# Side-chain edits in a nanobody directed at an X8 domain

A site that places nonpolar helix surface beside charged loops poses two chemical problems at once. A binder must fit closely over the hydrophobic side chains, and it must supply partners for any charges that it screens from water. The target here, an X8 domain-containing protein from the IRL clade, presented such a site to a 122-residue nanobody (VHH). None of the designs was made or assayed, and both structures and binding outcomes were computed.

Target sequence: MTKYSISSIFILISMLNAGGENFNFANGMITMENPDSWCIAKPSASLEELNYNLIHACITHSCSMIEKDGDCYEPDTLYSHASRAMNRFYADHGKDEFFCNTFFRNSGLIVLSDPSYGSCKYD

Starting nanobody: QVQLQESGGGSVQAGGSLKLSCAASGRTSSILAMGWFRQAPGQDREFVATILFTGSTYYADSVKGRFTISRDNAKNTGYLQMNSLKPEDTAVYYCAASLRLSLDSTSRADYWGQGTQVTVSS

Predicted starting complex, target first:
Amino acid sequence: MTKYSISSIFILISMLNAGGENFNFANGMITMENPDSWCIAKPSASLEELNYNLIHACITHSCSMIEKDGDCYEPDTLYSHASRAMNRFYADHGKDEFFCNTFFRNSGLIVLSDPSYGSCKYD
Amino acid sequence: QVQLQESGGGSVQAGGSLKLSCAASGRTSSILAMGWFRQAPGQDREFVATILFTGSTYYADSVKGRFTISRDNAKNTGYLQMNSLKPEDTAVYYCAASLRLSLDSTSRADYWGQGTQVTVSS
């Protein structure tokens, strides 16, 4: 089942009656829980783009989760390691689209389905 | 196009030390891991040590505590400090580099040096 951004959810409010979407009312104000989002590399990202993204995502943040013995080491592919590192960077910057799209030179892709697998948990 | 050149090999008596260097040249900005492998006559090439661009290091069990891998990013040069050398450390030592985050016994290097001989006498 596909999760949608906040702006998409306005259009899909009718799904609230069927799909169980959460609207929170606090202090007399309407708040809507944002669906979670994740940043991964585009399937079309080149080896050079993946390499660049991995290095730059790891400059300011620990990437131990994709190193040997880390929960996201498997599969041992540049695509998987770059995607996980990009996601950590994105999440640490408040899940702002700029830090998935523009920052990674449009080689990032925001997804609304949890890309976690096995022991590898995305943020 | 990355070229790797080893240096620092030679002969030493057991208990001695050597420091190997591996100078990388060419398109080095894409290297994510540098490491060392060794091959004794009649044996398969075996993993020795690796250092990632993040600074993380990994060692074969046979060399832990005796060997230290390091890297000087400004010089694009990796080092292997080998202490408490034993005759069984005698081998040709190869520098290796990878465009992936892994470089160990279960992964393939993308680039290899030509090797430098290390001989440890009893």

Residues were numbered sequentially along each chain, without an antibody numbering scheme. In the starting model, binder Ser30 and Leu32 of CDR1, with Phe53 of CDR2, met the helical target residues Asn51, Ile55 and Cys58. Other CDR2 residues gathered around target Glu67 and Lys68, while CDR3 reached Ile66, Glu67, Tyr73 and Asp76. Each edit was made in the best nanobody so far, termed the reference, and compared with it.

## Leu52 to Arg

Leu52 to Arg was examined in CDR2, and predicted binding was diminished by it. The leucine had rested against target Glu67, whereas the arginine design could not be placed reliably on the target. Although arginine complements glutamate in charge, Glu67 already had hydrogen bonds to binder Thr54, Ser56 and Tyr58, and a longer side chain may have crowded them. The starting design remained the reference.

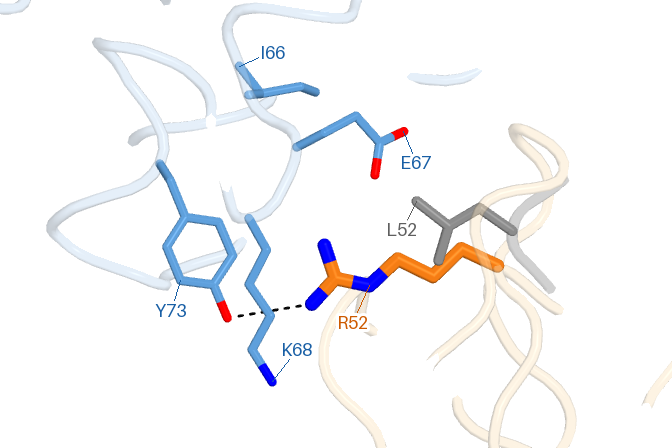
Leu52 to Arg near target Ile66, Glu67, Lys68 and Tyr73, with the old side chain in gray, the new one in orange and target residues in blue. Only one of the repeated predictions is pictured each time, with dashes for its possible hydrogen bonds; the text goes by what most predictions agree on, which may be fewer bonds.

## Leu32 to Trp

Computed binding after Leu32 to Trp was much weaker. This CDR1 leucine had made a nonpolar contact with target Ile55, and with tryptophan no dependable complex emerged. The large, rigid indole may not have fitted against the helix. Leucine was retained.

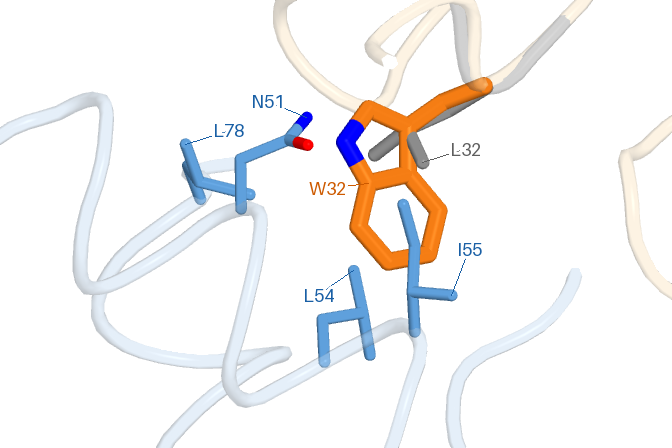
Leu32 to Trp, overlaid on the reference pose, with target Asn51, Leu54, Ile55 and Leu78.

## Ser107 to Arg

Ser107 to Arg gave what was predicted to be a far poorer binder than the reference. This CDR3 serine had no persistent contact with the target, and the edited nanobody's position was uncertain, so contacts did not explain the loss. An effect on loop shape was one possibility. The edit was discarded.

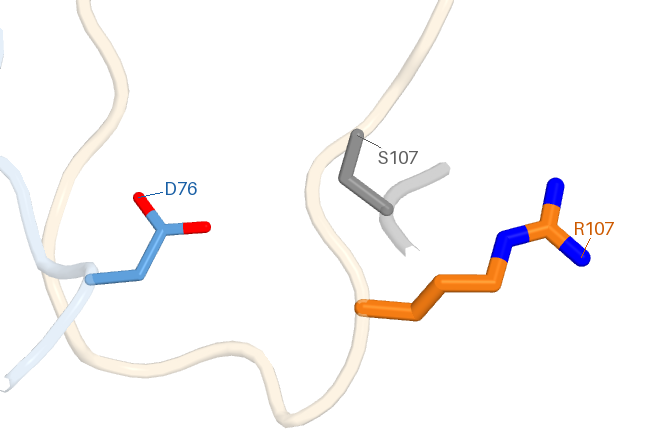
Ser107 to Arg, superimposed on the reference pose, with target Asp76.

## Leu101 to Gln

When Leu101 to Gln was modeled, it appeared to impair binding severely. The CDR3 leucine had lain against target Ile66 and Glu67, while the glutamine design lacked a well-defined binding mode. An amide is costly to bury without hydrogen-bond partners and was probably a poor match for the isoleucine surface. Leucine was kept.

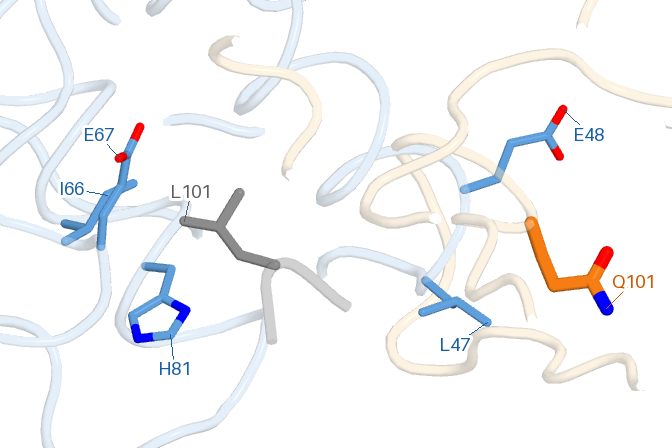
Leu101 to Gln, overlaid on the reference pose, with target Leu47, Glu48, Ile66, Glu67 and His81.

## Ser29 to Leu

According to the structural model, Ser29 to Leu increased binding. The CDR1 serine had only grazed target Asn51 and Ile55, and the leucine made no consistent contact in this model. The edit added nonpolar surface at the edge of the interface, but the contacts did not account for the gain. This design became the reference.

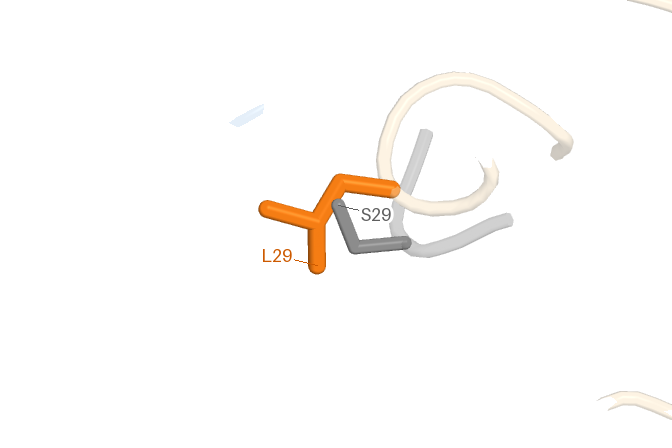
Ser29 to Leu, with no target residue near enough to be drawn.

## Ser56 to Glu

Ser56 to Glu was examined in CDR2, and it greatly diminished predicted binding. The serine had formed a hydrogen bond with target Glu67, and no trustworthy arrangement was obtained with glutamate. Exchanging a hydroxyl donor for a carboxylate likely both removed that bond and set two negative charges side by side. The reference was unchanged.

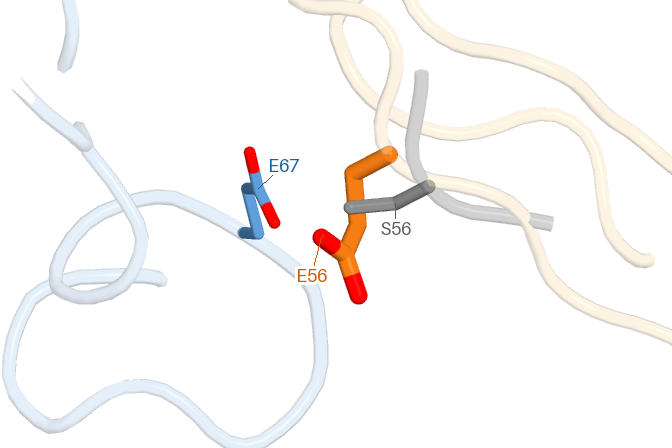
Ser56 to Glu beside target Glu67.

## Leu32 to Tyr

Binding after Leu32 to Tyr was predicted to be far weaker. The reference held this leucine against target Ile55, but the tyrosine design could not be positioned with confidence. As with tryptophan, a broad aromatic ring seemed a poor substitute for a compact, branched side chain. The edit was not adopted.

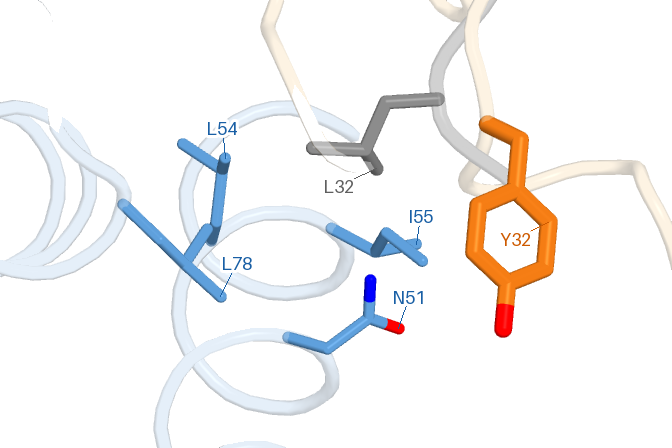
Leu32 to Tyr, laid onto the reference pose, with target Asn51, Leu54, Ile55 and Leu78.

## Phe53 to Met

Phe53 to Met yielded a design expected to bind much more poorly than the reference. The CDR2 phenyl ring had covered target Ile55 and Cys58, whereas the methionine's contacts could not be assigned reliably. Since methionine is also hydrophobic, the result suggested that the ring's flat shape or rigidity mattered. Phenylalanine was retained.

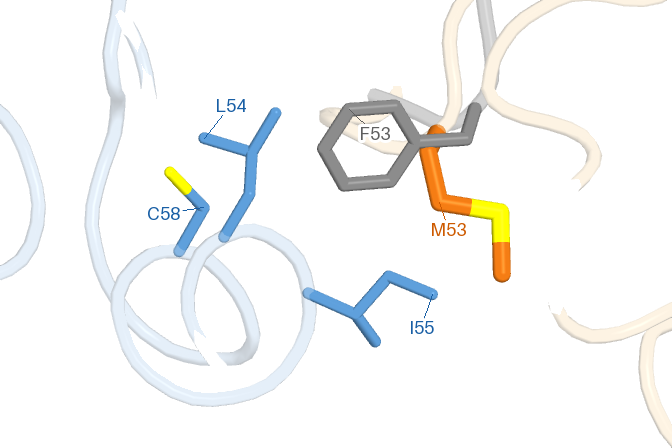
Phe53 to Met with target Leu54, Ile55 and Cys58.

## Arg108 to Asp

The edit modeled in this case was Arg108 to Asp, and it appeared to enhance binding. In the reference, this CDR3 arginine had formed a salt bridge with target Asp76. Aspartate instead put a negative charge near Asp76, which would ordinarily be unfavorable. However, binder Arg100 now formed its own salt bridge to Asp76, while binder Tyr58 lost its hydrogen bond to target Glu67.

One interpretation was that the two arginines had competed for one carboxylate, and that pairing it with Arg100 was favorable enough to outweigh these costs. The design, carrying Leu29 and Asp108, became the reference.

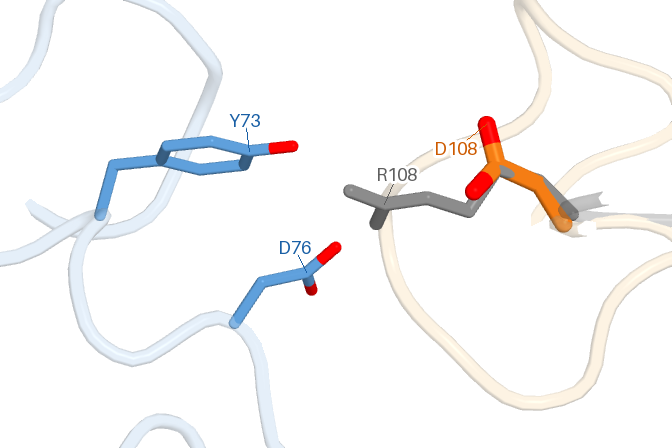
Arg108 to Asp with target Tyr73 and Asp76.

## Ser30 to Ala

The model indicated that Ser30 to Ala increased binding. Both residues made a backbone hydrogen bond to target Asn51 and sat against Ile55, so no new contact explained the gain. The hydrogen bond did not require the serine hydroxyl, and a methyl group may have been easier to bury beside isoleucine. Ala30 joined Leu29 and Asp108 in the new reference.

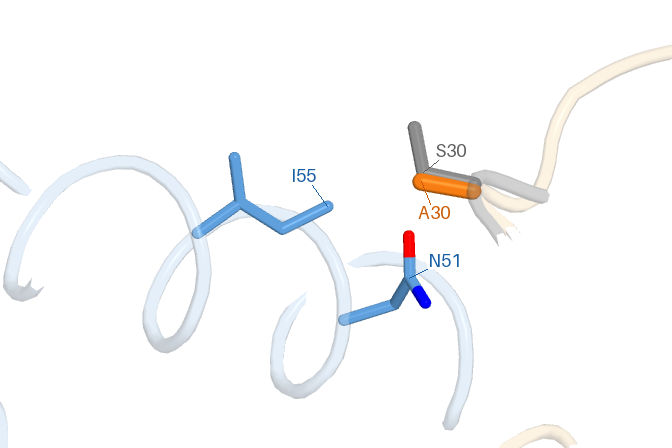
Ser30 to Ala beside target Asn51 and Ile55.

## Arg100 to Thr

Arg100 to Thr was examined in CDR3, and computed binding was sharply diminished. The salt bridge to target Asp76 disappeared, and the short, neutral threonine only brushed Leu78. Binder Tyr58 regained its hydrogen bond to target Glu67, but this apparently did not offset the missing charge pair. Arginine was kept.

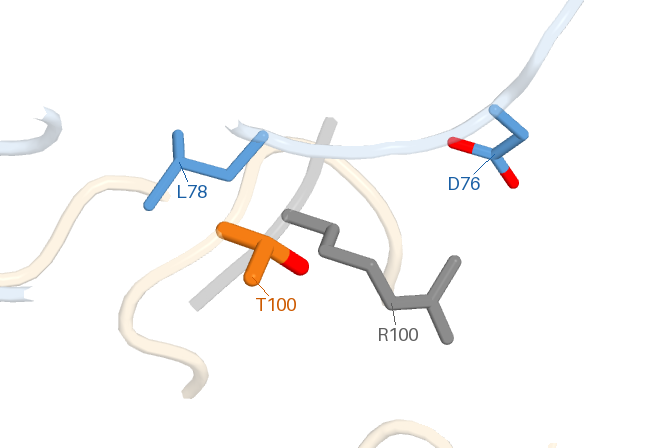
Arg100 to Thr with target Asp76 and Leu78.

## Leu29 to Phe

Predicted binding after Leu29 to Phe was weaker. Although Leu29 had lacked stable contacts when introduced, in the current reference it nestled against target Leu47, Glu48 and Asn51. Phenylalanine kept only the contact with Glu48, and binder Leu32 gained one with target Leu54. The flat ring probably followed this helical surface less closely than leucine did. The edit was dropped.

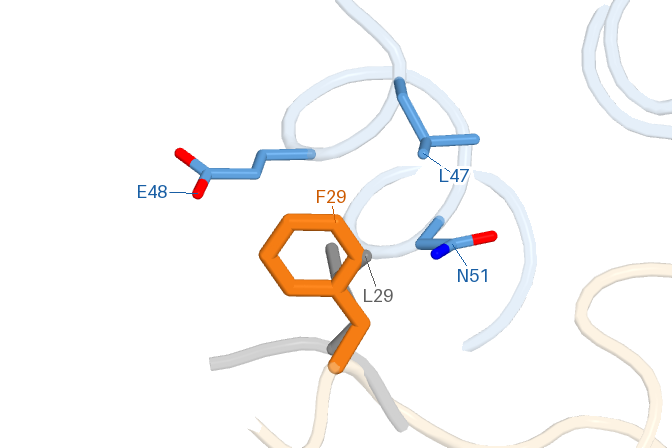
Leu29 to Phe with target Leu47, Glu48 and Asn51.

## Phe53 to Pro

With Phe53 to Pro, the nanobody was predicted to be a far poorer binder than the reference. The ring that had contacted target Ile55 and Cys58 was removed, and the resulting complex was ill defined. Proline offers much less reach and restricts the backbone, so it may also have distorted CDR2. The reference stood.

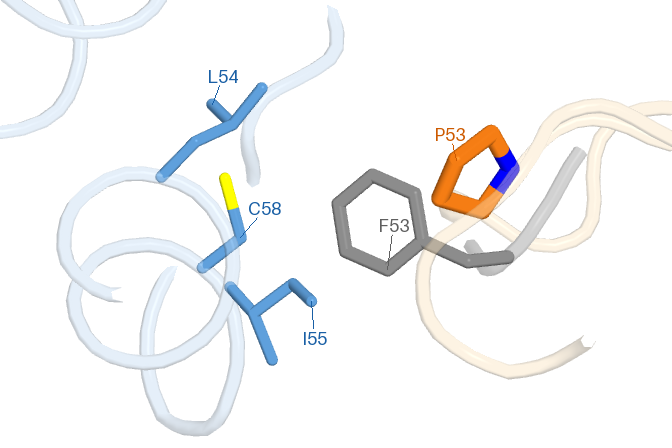
Phe53 to Pro, superimposed on the reference pose, with target Leu54, Ile55 and Cys58.

## Arg100 to Tyr

When Arg100 to Tyr was modeled, it appeared to impair binding greatly. Tyrosine settled against target Leu78, but the salt bridge to Asp76 was lost. Fuller contact with Leu78 than threonine had made thus seemed no substitute for a positive charge. The edit was not carried forward.

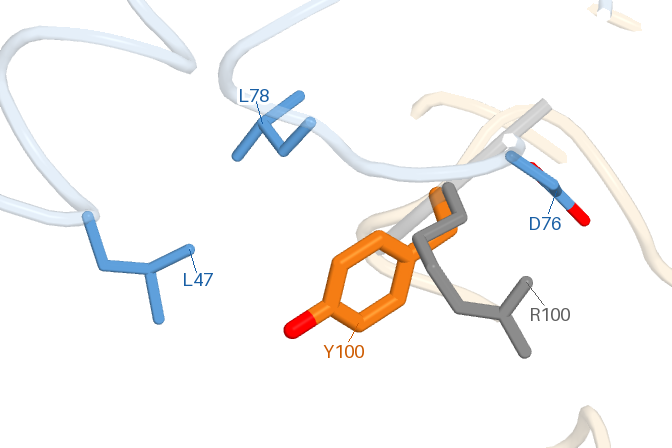
Arg100 to Tyr with target Leu47, Asp76 and Leu78.

## Phe53 to Leu

According to the model, Phe53 to Leu decreased binding by a wide margin. Phenylalanine had spanned target Ile55 and Cys58, whereas the leucine design had no reliable placement. Together with methionine and proline, leucine suggested that this patch called for a broad aromatic face as well as hydrophobicity. Phenylalanine stayed.

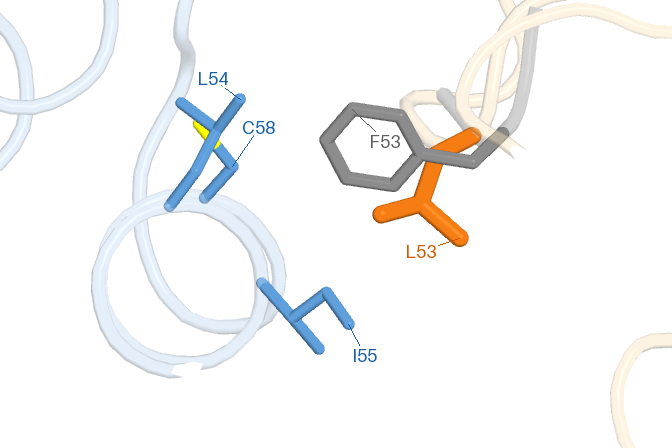
Phe53 to Leu with target Leu54, Ile55 and Cys58.

## Arg100 to Asn

Here Arg100 to Asn was examined, and predicted binding was much diminished. Asparagine formed hydrogen bonds with target Asp76 and His81 and lay against Leu78. In addition, binder Leu32 reached target Leu54, and binder Tyr58 recovered its hydrogen bond to target Glu67.

These gains came at the cost of the salt bridge. Like threonine and tyrosine, asparagine is neutral, and it may have left the repulsion between binder Asp108 and target Asp76 uncompensated. Arginine was retained.

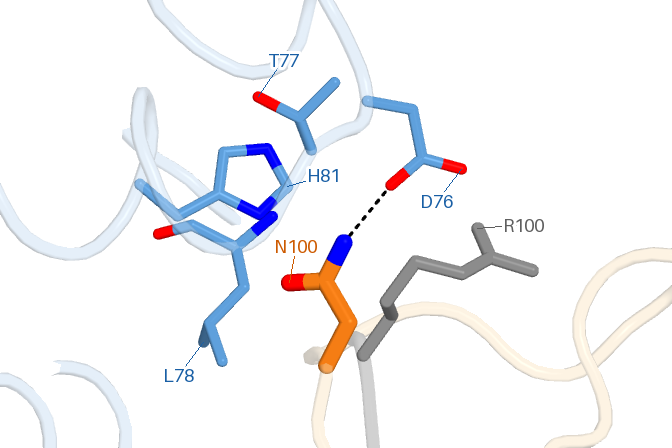
Arg100 to Asn with target Asp76, Thr77, Leu78 and His81.

## Ser105 to Gly

Modeled binding after Ser105 to Gly was far weaker. The serine had made no lasting contact with the target, and the glycine design's orientation was uncertain, leaving the loss unexplained by contacts. Glycine's greater backbone freedom may have loosened CDR3. Serine was kept.

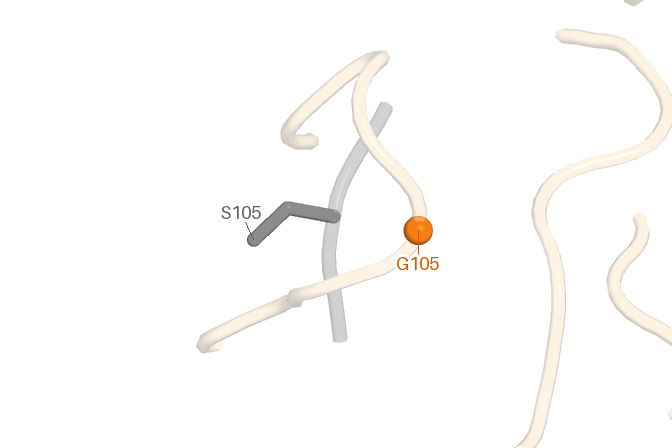
Ser105 to Gly, overlaid on the reference pose, with no target residue close enough to be shown.

## Leu32 to His

Leu32 to His gave a design expected to bind far more poorly than the reference. Leucine's contact with target Ile55 had no clear counterpart, because the edited complex could not be modeled with confidence. Histidine is smaller than tyrosine or tryptophan, so their shared flatness and polar groups may have mattered as well as bulk. The edit was discarded.

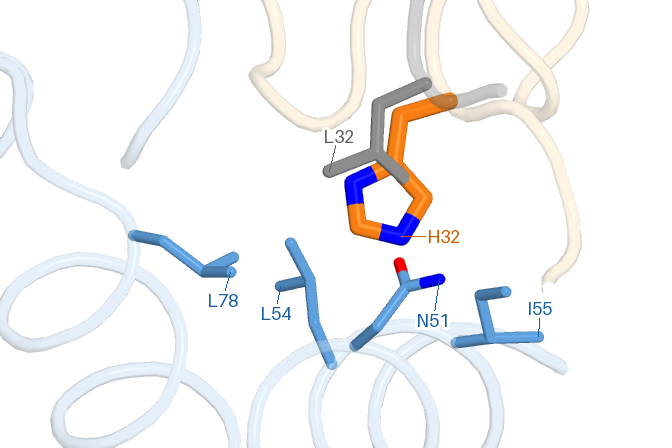
Leu32 to His with target Asn51, Leu54, Ile55 and Leu78.

## The resulting nanobody

The best design overall combined Ser29 to Leu, Ser30 to Ala and Arg108 to Asp. It was predicted to bind far better than the starting nanobody, and its interface was modeled with confidence.

Final sequence: QVQLQESGGGSVQAGGSLKLSCAASGRTLAILAMGWFRQAPGQDREFVATILFTGSTYYADSVKGRFTISRDNAKNTGYLQMNSLKPEDTAVYYCAASLRLSLDSTSDADYWGQGTQVTVSS

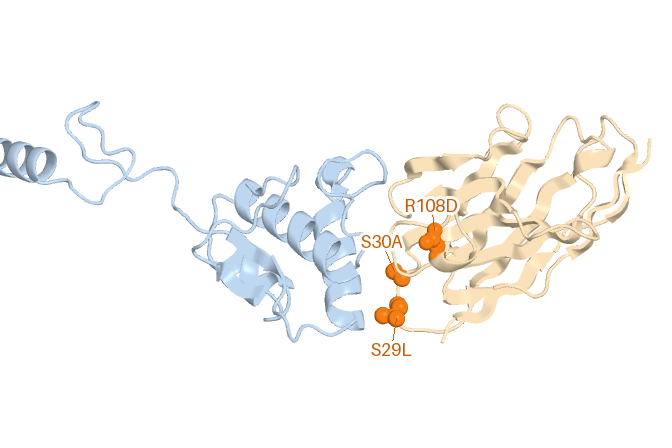
The whole final complex, with the target in pale blue, the binder in pale orange and side chains that differ from the start as orange spheres.

## What the predictions favored

Against the target's helices, the predictions favored nonpolar side chains of particular shapes. Binder Leu29 lay on target Leu47, Glu48 and Asn51, binder Ala30 and Leu32 on Ile55, and binder Leu101 on Ile66 and His81. Phe53 supplied the aromatic face over target Ile55 and Cys58. Rings at binder positions 29 and 32, nonaromatic replacements at 53 and a polar amide at 101 were disfavored.

At the target's loops, the predictions favored hydrogen-bond donors and complementary charge. Target Glu67 was held by binder Thr54 and Ser56, with Leu52 alongside. Target Lys68 lay against binder Tyr58 and formed a salt bridge with Asp104, although neither binder position was varied. Target Asp76 was engaged by binder Ser102 and Arg100, and with aspartate at 108, none of the neutral residues tried could replace that arginine.

The changes to avoid in this region, by prediction, were an acid at binder position 56, loss of the positive charge at 100, and arginine at 52, 107 or 108, despite the target's nearby acids. Serines 105 and 107 were both best left in place, possibly because they supported the shape of CDR3 without steadily touching the target.